The nanobody considered here covers a surface of the ribosomal silencing factor RsfS from Clostridia that has two adjoining parts. One is a largely helical stretch, rich in aromatic side chains and flanked by charged ones. The other is a face of β-strands where nonpolar residues lie beside acidic ones.

The target has the sequence: MIFEPRALVKVAVNAAEGKKATDITVLDIRKLSIIADYFVICSGRSSVHVQAVAREIMEAVEKETALQPRREGMREGRWVLLDYGDVVVHVFQEPERQFYNLERLWGDAPVVGMPVNL

The starting nanobody has the sequence: QVQLQESGGGLVQAGGSLRLSCTTSGFTIEFYVLSWFRQAPGEEREFVGEINGLTGSTRYADSVKGRFTISRDNAKNTFYLQMNSLKTEDTAVYYCARPPRWAPPTGLEYYGPWGQGTQVTVSS

Structure prediction before any mutation:
Amino acid sequence: MIFEPRALVKVAVNAAEGKKATDITVLDIRKLSIIADYFVICSGRSSVHVQAVAREIMEAVEKETALQPRREGMREGRWVLLDYGDVVVHVFQEPERQFYNLERLWGDAPVVGMPVNL
Amino acid sequence: QVQLQESGGGLVQAGGSLRLSCTTSGFTIEFYVLSWFRQAPGEEREFVGEINGLTGSTRYADSVKGRFTISRDNAKNTFYLQMNSLKTEDTAVYYCARPPRWAPPTGLEYYGPWGQGTQVTVSS
């Protein structure tokens, strides 16, 4: 099943919100790189919370689309990456988010407005 | 092709200072986090510190905090490790490395490419 990237973003954002992730930001990468169409970036309060947010997102996406991501960083829970190809989800603890600062490193990417009305 | 080359190592007395350089090519350091590691004989490479090339923010391993400073010169595509108040336990081969731009570096295998390293020897 092929799933629209913007619809996948909405599923991921809704799941992150439902699990109380904070500072959910969507970057439109399409004009900057072939890596992905969108980054979804959010924060959890602790390693356990980051892991829980990531699991909630994976469960929601699998339910709607049957997609499984490539994932990194789940064991440590400091920066978890869920790579669905066209959409890449980043779940951070705040210190890691501020240090890596993907929003600044990819600062030419348009920010998708919230709530997600793609 | 991406390349990183360390230089500036040498022999120095305890309490002394040394500045290492990492000269890079094939990428623009401004858009990466850039890291220093070191490896003592018989040990695994250990994290020393890193700098965000865009923001200039740094962070350090506890063992070197307050003594080592990382800086960069984006125009020269080069970043540096200033080592002060050196101790004999700082003796190691020092390496610079680059983590992925958009993915967490969850182990040493995600860093690279690695240079040859530069030897720092601190004598008592």

Residues are numbered sequentially along each chain, without an antibody numbering scheme. In the starting design, Val33 of CDR1 and several CDR2 residues gather around the target's helical Phe99 and Tyr100. CDR3 covers the strands, chiefly through Trp102 and Pro104, and also reaches the target's Trp106. All structures and binding effects described here are computed rather than measured, and they may be mistaken. Each variant is built on the current lead, the best design up to that point, and compared with it.

The swap A103T, in CDR3, gives a better predicted binder. The original alanine only grazes the target's strand residues Trp79 and Leu81, whereas threonine rests against Leu81. Its larger, branched side chain probably fills space that a lone methyl group leaves open. This variant becomes the current lead.

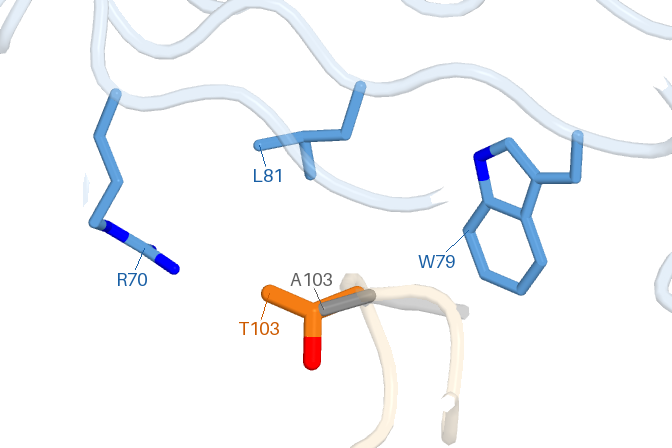
The A103T swap near target Arg70, Trp79 and Leu81, with the old side chain in gray, the new one in orange and the target's residues in blue. The close-ups each come from a single predicted structure, whose polar contacts are dashed; the text goes by what most predictions agree on, which may be fewer bonds.

With T106V, further along CDR3, predicted binding is essentially unchanged. Threonine forms a hydrogen bond to the target's Glu72, while valine, similar in shape but without a hydroxyl, merely brushes Glu72, Gly73 and Glu76. The binder's Pro105 meanwhile gains contact with target Trp79, so the hydrogen bond may be either dispensable or compensated. The swap is not kept.

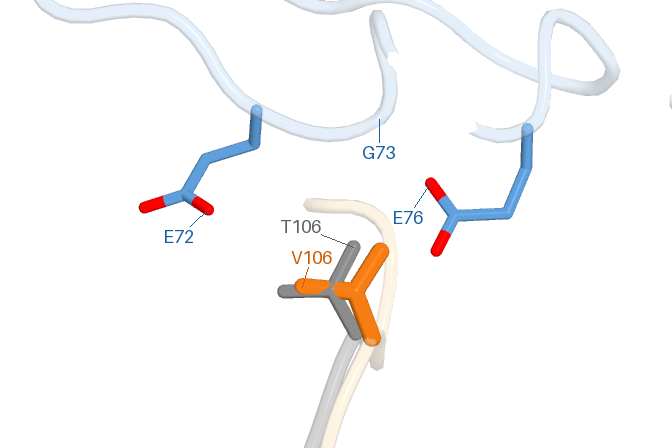
The T106V swap beside target Glu72, Gly73 and Glu76.

A variant pairing L54D in CDR2 with G112D in CDR3 is predicted to bind worse. The binder's Leu54 lies against the target's Arg104 and Leu105, and aspartate exchanges these contacts for a salt bridge to Arg104. Although new contacts form elsewhere, target Tyr100 loses its backbone hydrogen bond with binder Asn52 and its packing with binder Arg59. The salt bridge may not repay these losses, but the binder's Asp112, which makes no lasting target contact, could also contribute.

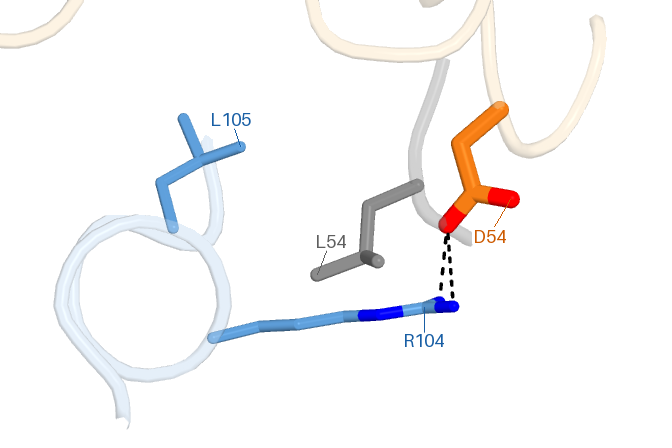
The L54D swap with target Arg104 and Leu105.

Combining V33I in CDR1 with R59E in CDR2 yields a far poorer predicted binder. No reliable binding arrangement emerges, so only the earlier contacts can be interpreted. In the current lead both positions touch the target's Phe99 and Tyr100, and Arg59 also forms a salt bridge to target Glu96. Glutamate would put like charges together there, and isoleucine might crowd the aromatic rings, but the two effects cannot be separated.

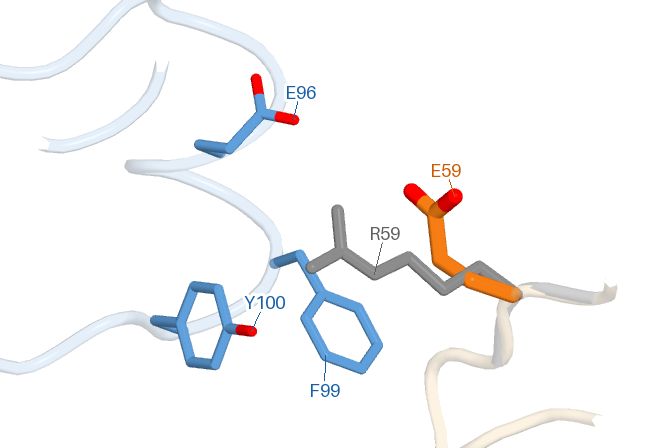
The R59E swap, laid onto the earlier design's pose, with target Glu96, Phe99 and Tyr100.

The adjacent CDR3 swaps T103D and P104V are together predicted to be severely damaging. Here too the nanobody cannot be placed on the target with confidence. Previously, its Thr103 touches target Leu81, and its Pro104 sits against target Glu72, Trp79 and Leu81. A carboxylate is probably ill suited to this nonpolar and acidic patch, and removing proline may loosen the loop.

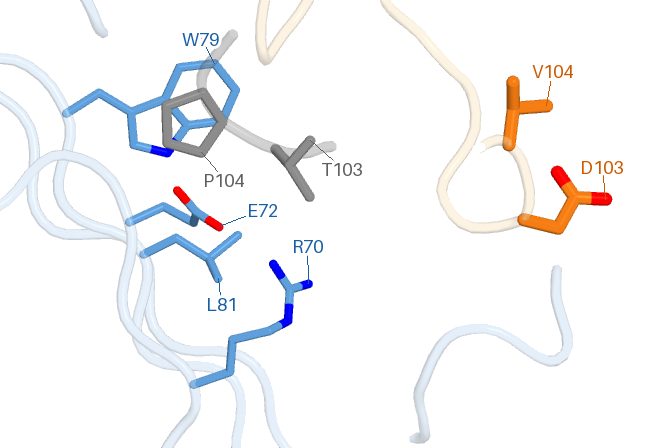
The T103D and P104V swaps, laid onto the earlier design's pose, with target Arg70, Glu72, Trp79 and Leu81.

When S57A in CDR2 accompanies T103I in CDR3, the nanobody is predicted to bind better. Alanine keeps the contact that serine makes with the target's Phe99, while presenting no hydroxyl to the ring. Isoleucine only skims target Glu72, Trp79 and Leu81, but its neighbours gain contacts, binder Trp102 with target Asp83 and binder Pro105 with target Trp79. A less polar surface or a better seated loop could explain the gain, and neither swap can take sole credit. Both pass into the current lead.

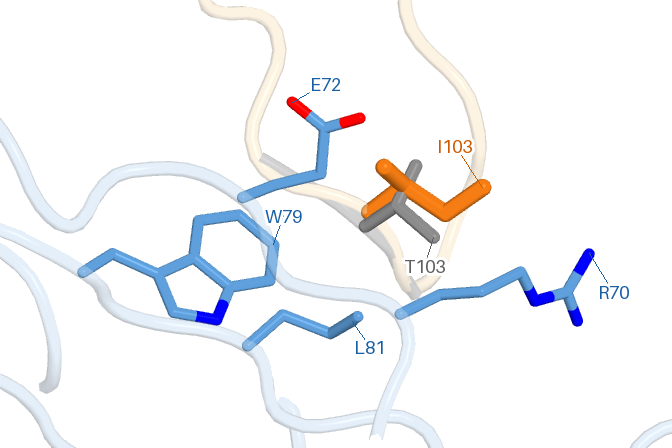
The T103I swap among target Arg70, Glu72, Trp79 and Leu81.

The CDR2 swap L54S is predicted to be advantageous. Serine preserves leucine's contacts with the target's Arg104 and Leu105. In addition, binder Thr55 now meets target Asn101, and the backbone of binder Arg101 forms a hydrogen bond to target Trp106. A small, neutral side chain may let the surrounding loops settle closer without introducing the charge that aspartate brings. This variant takes over as the current lead.

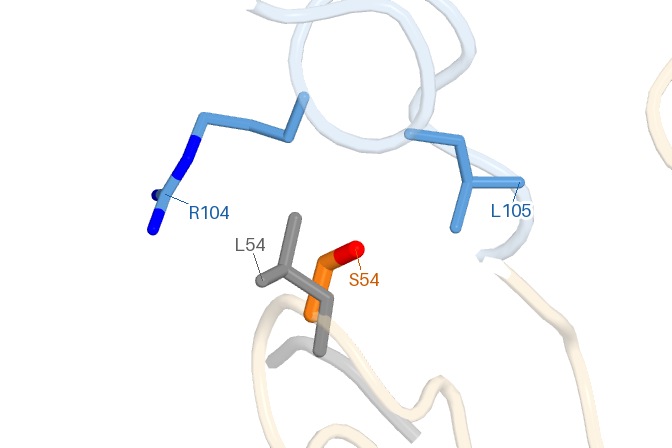
The L54S swap next to target Arg104 and Leu105.

Shortening a CDR2 side chain through I51V is predicted to be tolerated, with no clear gain or loss. Both isoleucine and valine make only glancing contact with the target's Phe99, so the missing carbon presumably matters little to the interface. The current lead retains Ile51.

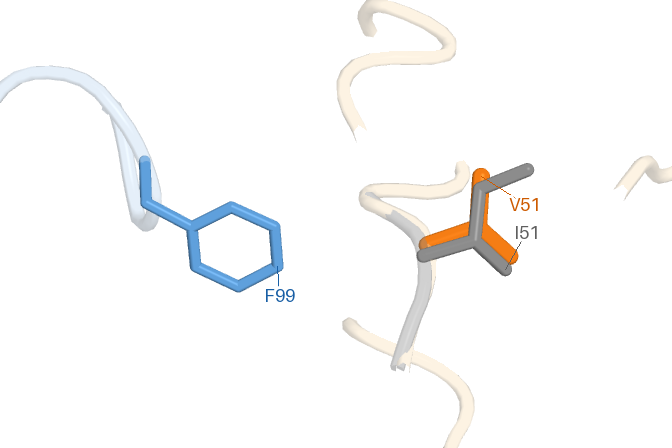
The I51V swap and target Phe99.

In CDR3, R101Y produces a much poorer predicted binder. Arginine lies against the target's Trp106, bonds to it through its own backbone, and forms a hydrogen bond to the backbone of target Leu105. Tyrosine touches target Trp106 and Ile35 but makes neither hydrogen bond, and binder Thr55 loses contact with target Asn101 and Arg104. Aromatic packing appears to be no substitute for these polar links.

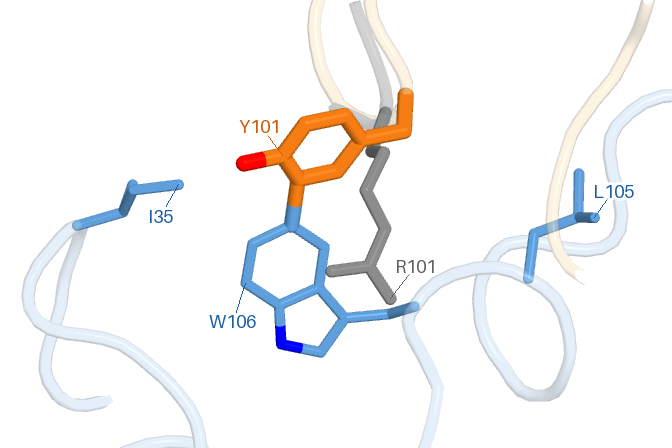
The R101Y swap with target Ile35, Leu105 and Trp106.

The variant carrying R59Y in CDR2 and P105K in CDR3 is predicted to bind far worse, and it adopts no dependable orientation on the target. Tyrosine cannot reproduce arginine's salt bridge to target Glu96. Lysine replaces a rigid ring that rests on target Trp79 with a flexible, charged chain. Both parts of the interface may therefore be disturbed, in unknown proportions.

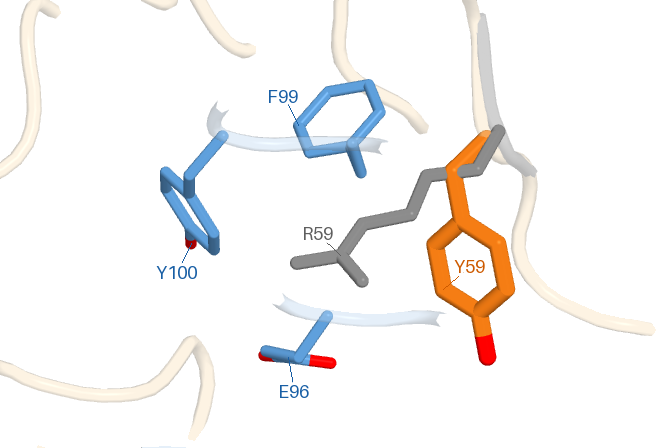
The R59Y swap, laid onto the earlier design's pose, near target Glu96, Phe99 and Tyr100.

The single CDR3 swap R101L is predicted to be strongly damaging. Leucine still contacts the target's Trp106, but the hydrogen bonds to that residue and to Leu105 disappear. In CDR2, Ser54 trades its packing against target Arg104 for a hydrogen bond, and Thr55 parts from target Asn101. Since aliphatic and aromatic replacements fare alike, arginine's value probably lies in its hydrogen bonding more than its bulk.

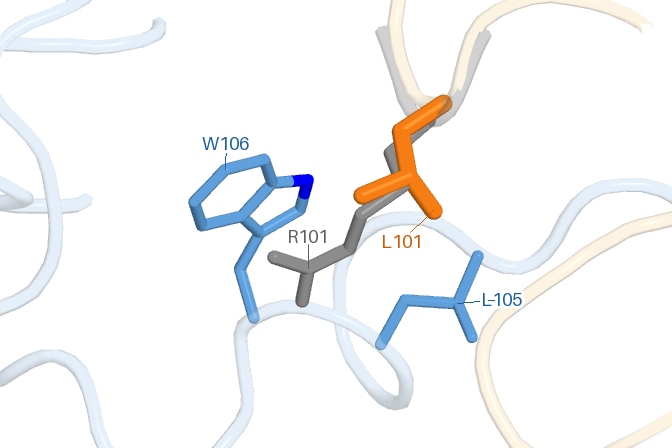
The R101L swap beside target Leu105 and Trp106.

Introducing N52D into CDR2 makes the nanobody a far poorer predicted binder, for which no trustworthy complex is obtained. In the current lead, Asn52 forms hydrogen bonds to the backbone of the target's Phe99 and Tyr100. Aspartate has nearly the same shape but lacks the amide's hydrogen bond donor. It would probably leave a negative charge facing backbone carbonyl oxygens, a costly arrangement where water has limited access.

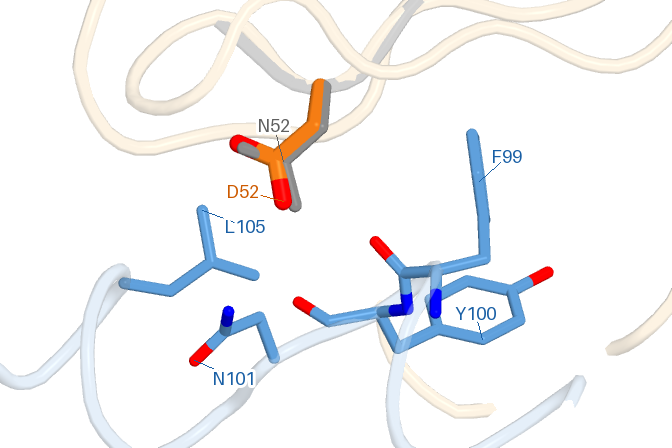
The N52D swap, laid onto the earlier design's pose, with target Phe99, Tyr100, Asn101 and Leu105.

With A57W and R59I together in CDR2, the design is predicted to bind worse. Both new side chains contact the target's Phe99, as their predecessors do, but isoleucine gives up the salt bridge to target Glu96 and the hydrogen bond to target Tyr100. Tryptophan finds no additional partner despite its size. The lost polar contacts are a plausible cause, although a cost from the added bulk cannot be excluded.

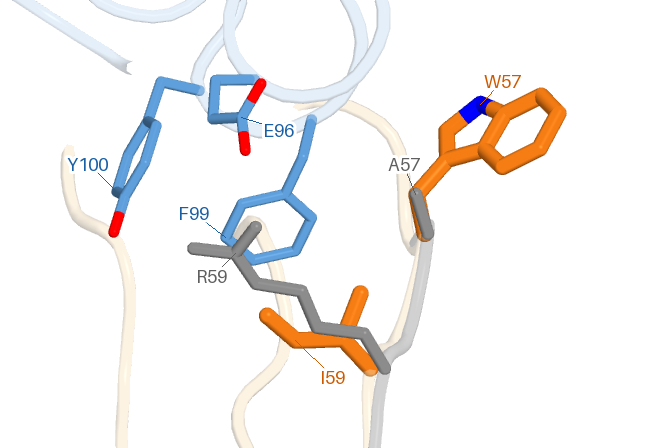
The R59I and A57W swaps around target Glu96, Phe99 and Tyr100.

On its own, R59F also gives a poorer predicted binder. Phenylalanine lies against the target's Phe99 but cannot make arginine's polar contacts with target Glu96 and Tyr100. Because nothing else is changed, this variant offers the most direct evidence that nonpolar contact alone does not replace what arginine supplies here.

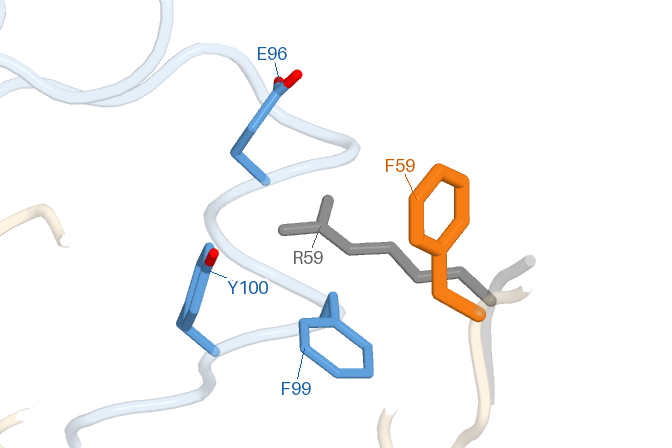
The R59F swap facing target Glu96, Phe99 and Tyr100.

The combination of A57S in CDR2 and R101L in CDR3 is predicted to bind much worse. Serine, like alanine, touches the target's Phe99. Leucine again keeps contact with target Trp106 while losing the hydrogen bonds, and the binder's Ser54 and Thr55 lose packing around target Asn101 and Arg104. R101L alone has a similarly large predicted effect, so this result says little about serine at position 57.

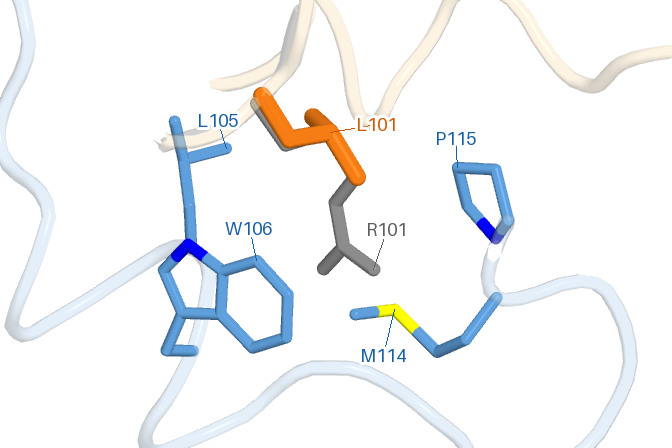
The R101L swap with target Leu105, Trp106, Met114 and Pro115.

At the base of CDR2, E50I is predicted to be highly damaging. Glutamate contacts the target's Phe99, and isoleucine reaches both Phe99 and Tyr100, which looks favourable in isolation. However, the binder's Val33, Ser54 and Thr55 lose their packing against target Phe99, Arg104 and Asn101, respectively. Glutamate may help hold the neighbouring loops in position, though its own target contact does not explain so large an effect.

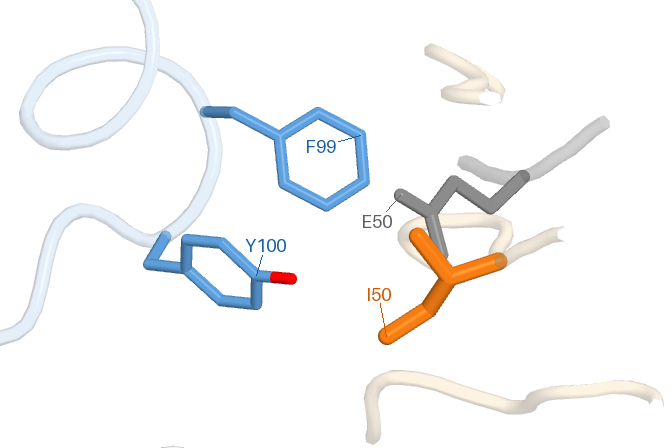
The E50I swap near target Phe99 and Tyr100.

Pairing A57V in CDR2 with I103H in CDR3 results in a poorer predicted binder. Valine maintains the contact with the target's Phe99, and histidine that with target Leu81, against which isoleucine rests in the current lead. The binder's Trp102, however, loses contact with target Asp83. The more polar histidine may shift CDR3, or valine may fit less comfortably than alanine, and the contacts do not distinguish between these possibilities. Neither swap is retained.

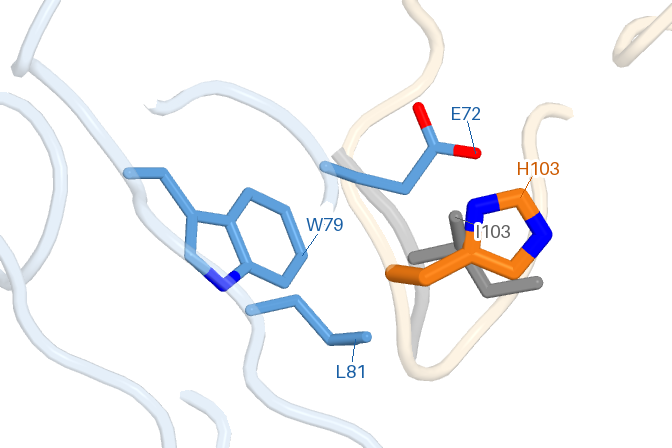
The I103H swap beside target Glu72, Trp79 and Leu81.

The best design overall differs from the start by L54S, S57A and A103I. It is predicted to bind far better than the starting nanobody, and its interface is modelled with confidence.

Its sequence is: QVQLQESGGGLVQAGGSLRLSCTTSGFTIEFYVLSWFRQAPGEEREFVGEINGSTGATRYADSVKGRFTISRDNAKNTFYLQMNSLKTEDTAVYYCARPPRWIPPTGLEYYGPWGQGTQVTVSS

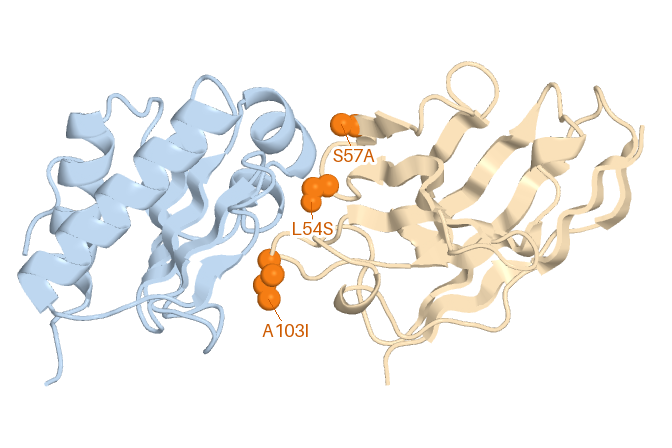
The whole final complex, with the target in pale blue, the binder in pale orange and the side chains that differ from the start as orange spheres.

Taken together, the predictions favour a binder that surrounds the target's aromatic residues while keeping specific polar anchors. On the binder, these are Asn52 for the backbone of target Phe99 and Tyr100, Arg59 for target Glu96 and Tyr100, and Arg101 for target Leu105 and Trp106. Glutamate is preferred to isoleucine at binder position 50, which joins Val33 against target Phe99. A small, neutral serine suits binder position 54, and alanine suits position 57, although the latter is tested only alongside other swaps.

Over the target's strands, the favoured designs retain Trp102, Pro104 and Pro105 in CDR3, along with the hydrogen bond from Tyr110 to target Glu72, and they place a branched, uncharged residue at position 103 near target Leu81. The predictions argue against exchanging either anchoring arginine for a nonpolar or aromatic side chain, and against an acid at binder position 52. With less certainty, because the evidence comes from paired swaps, they also disfavour acids at binder positions 54, 59 and 103 and the loss of either proline that contacts the strands.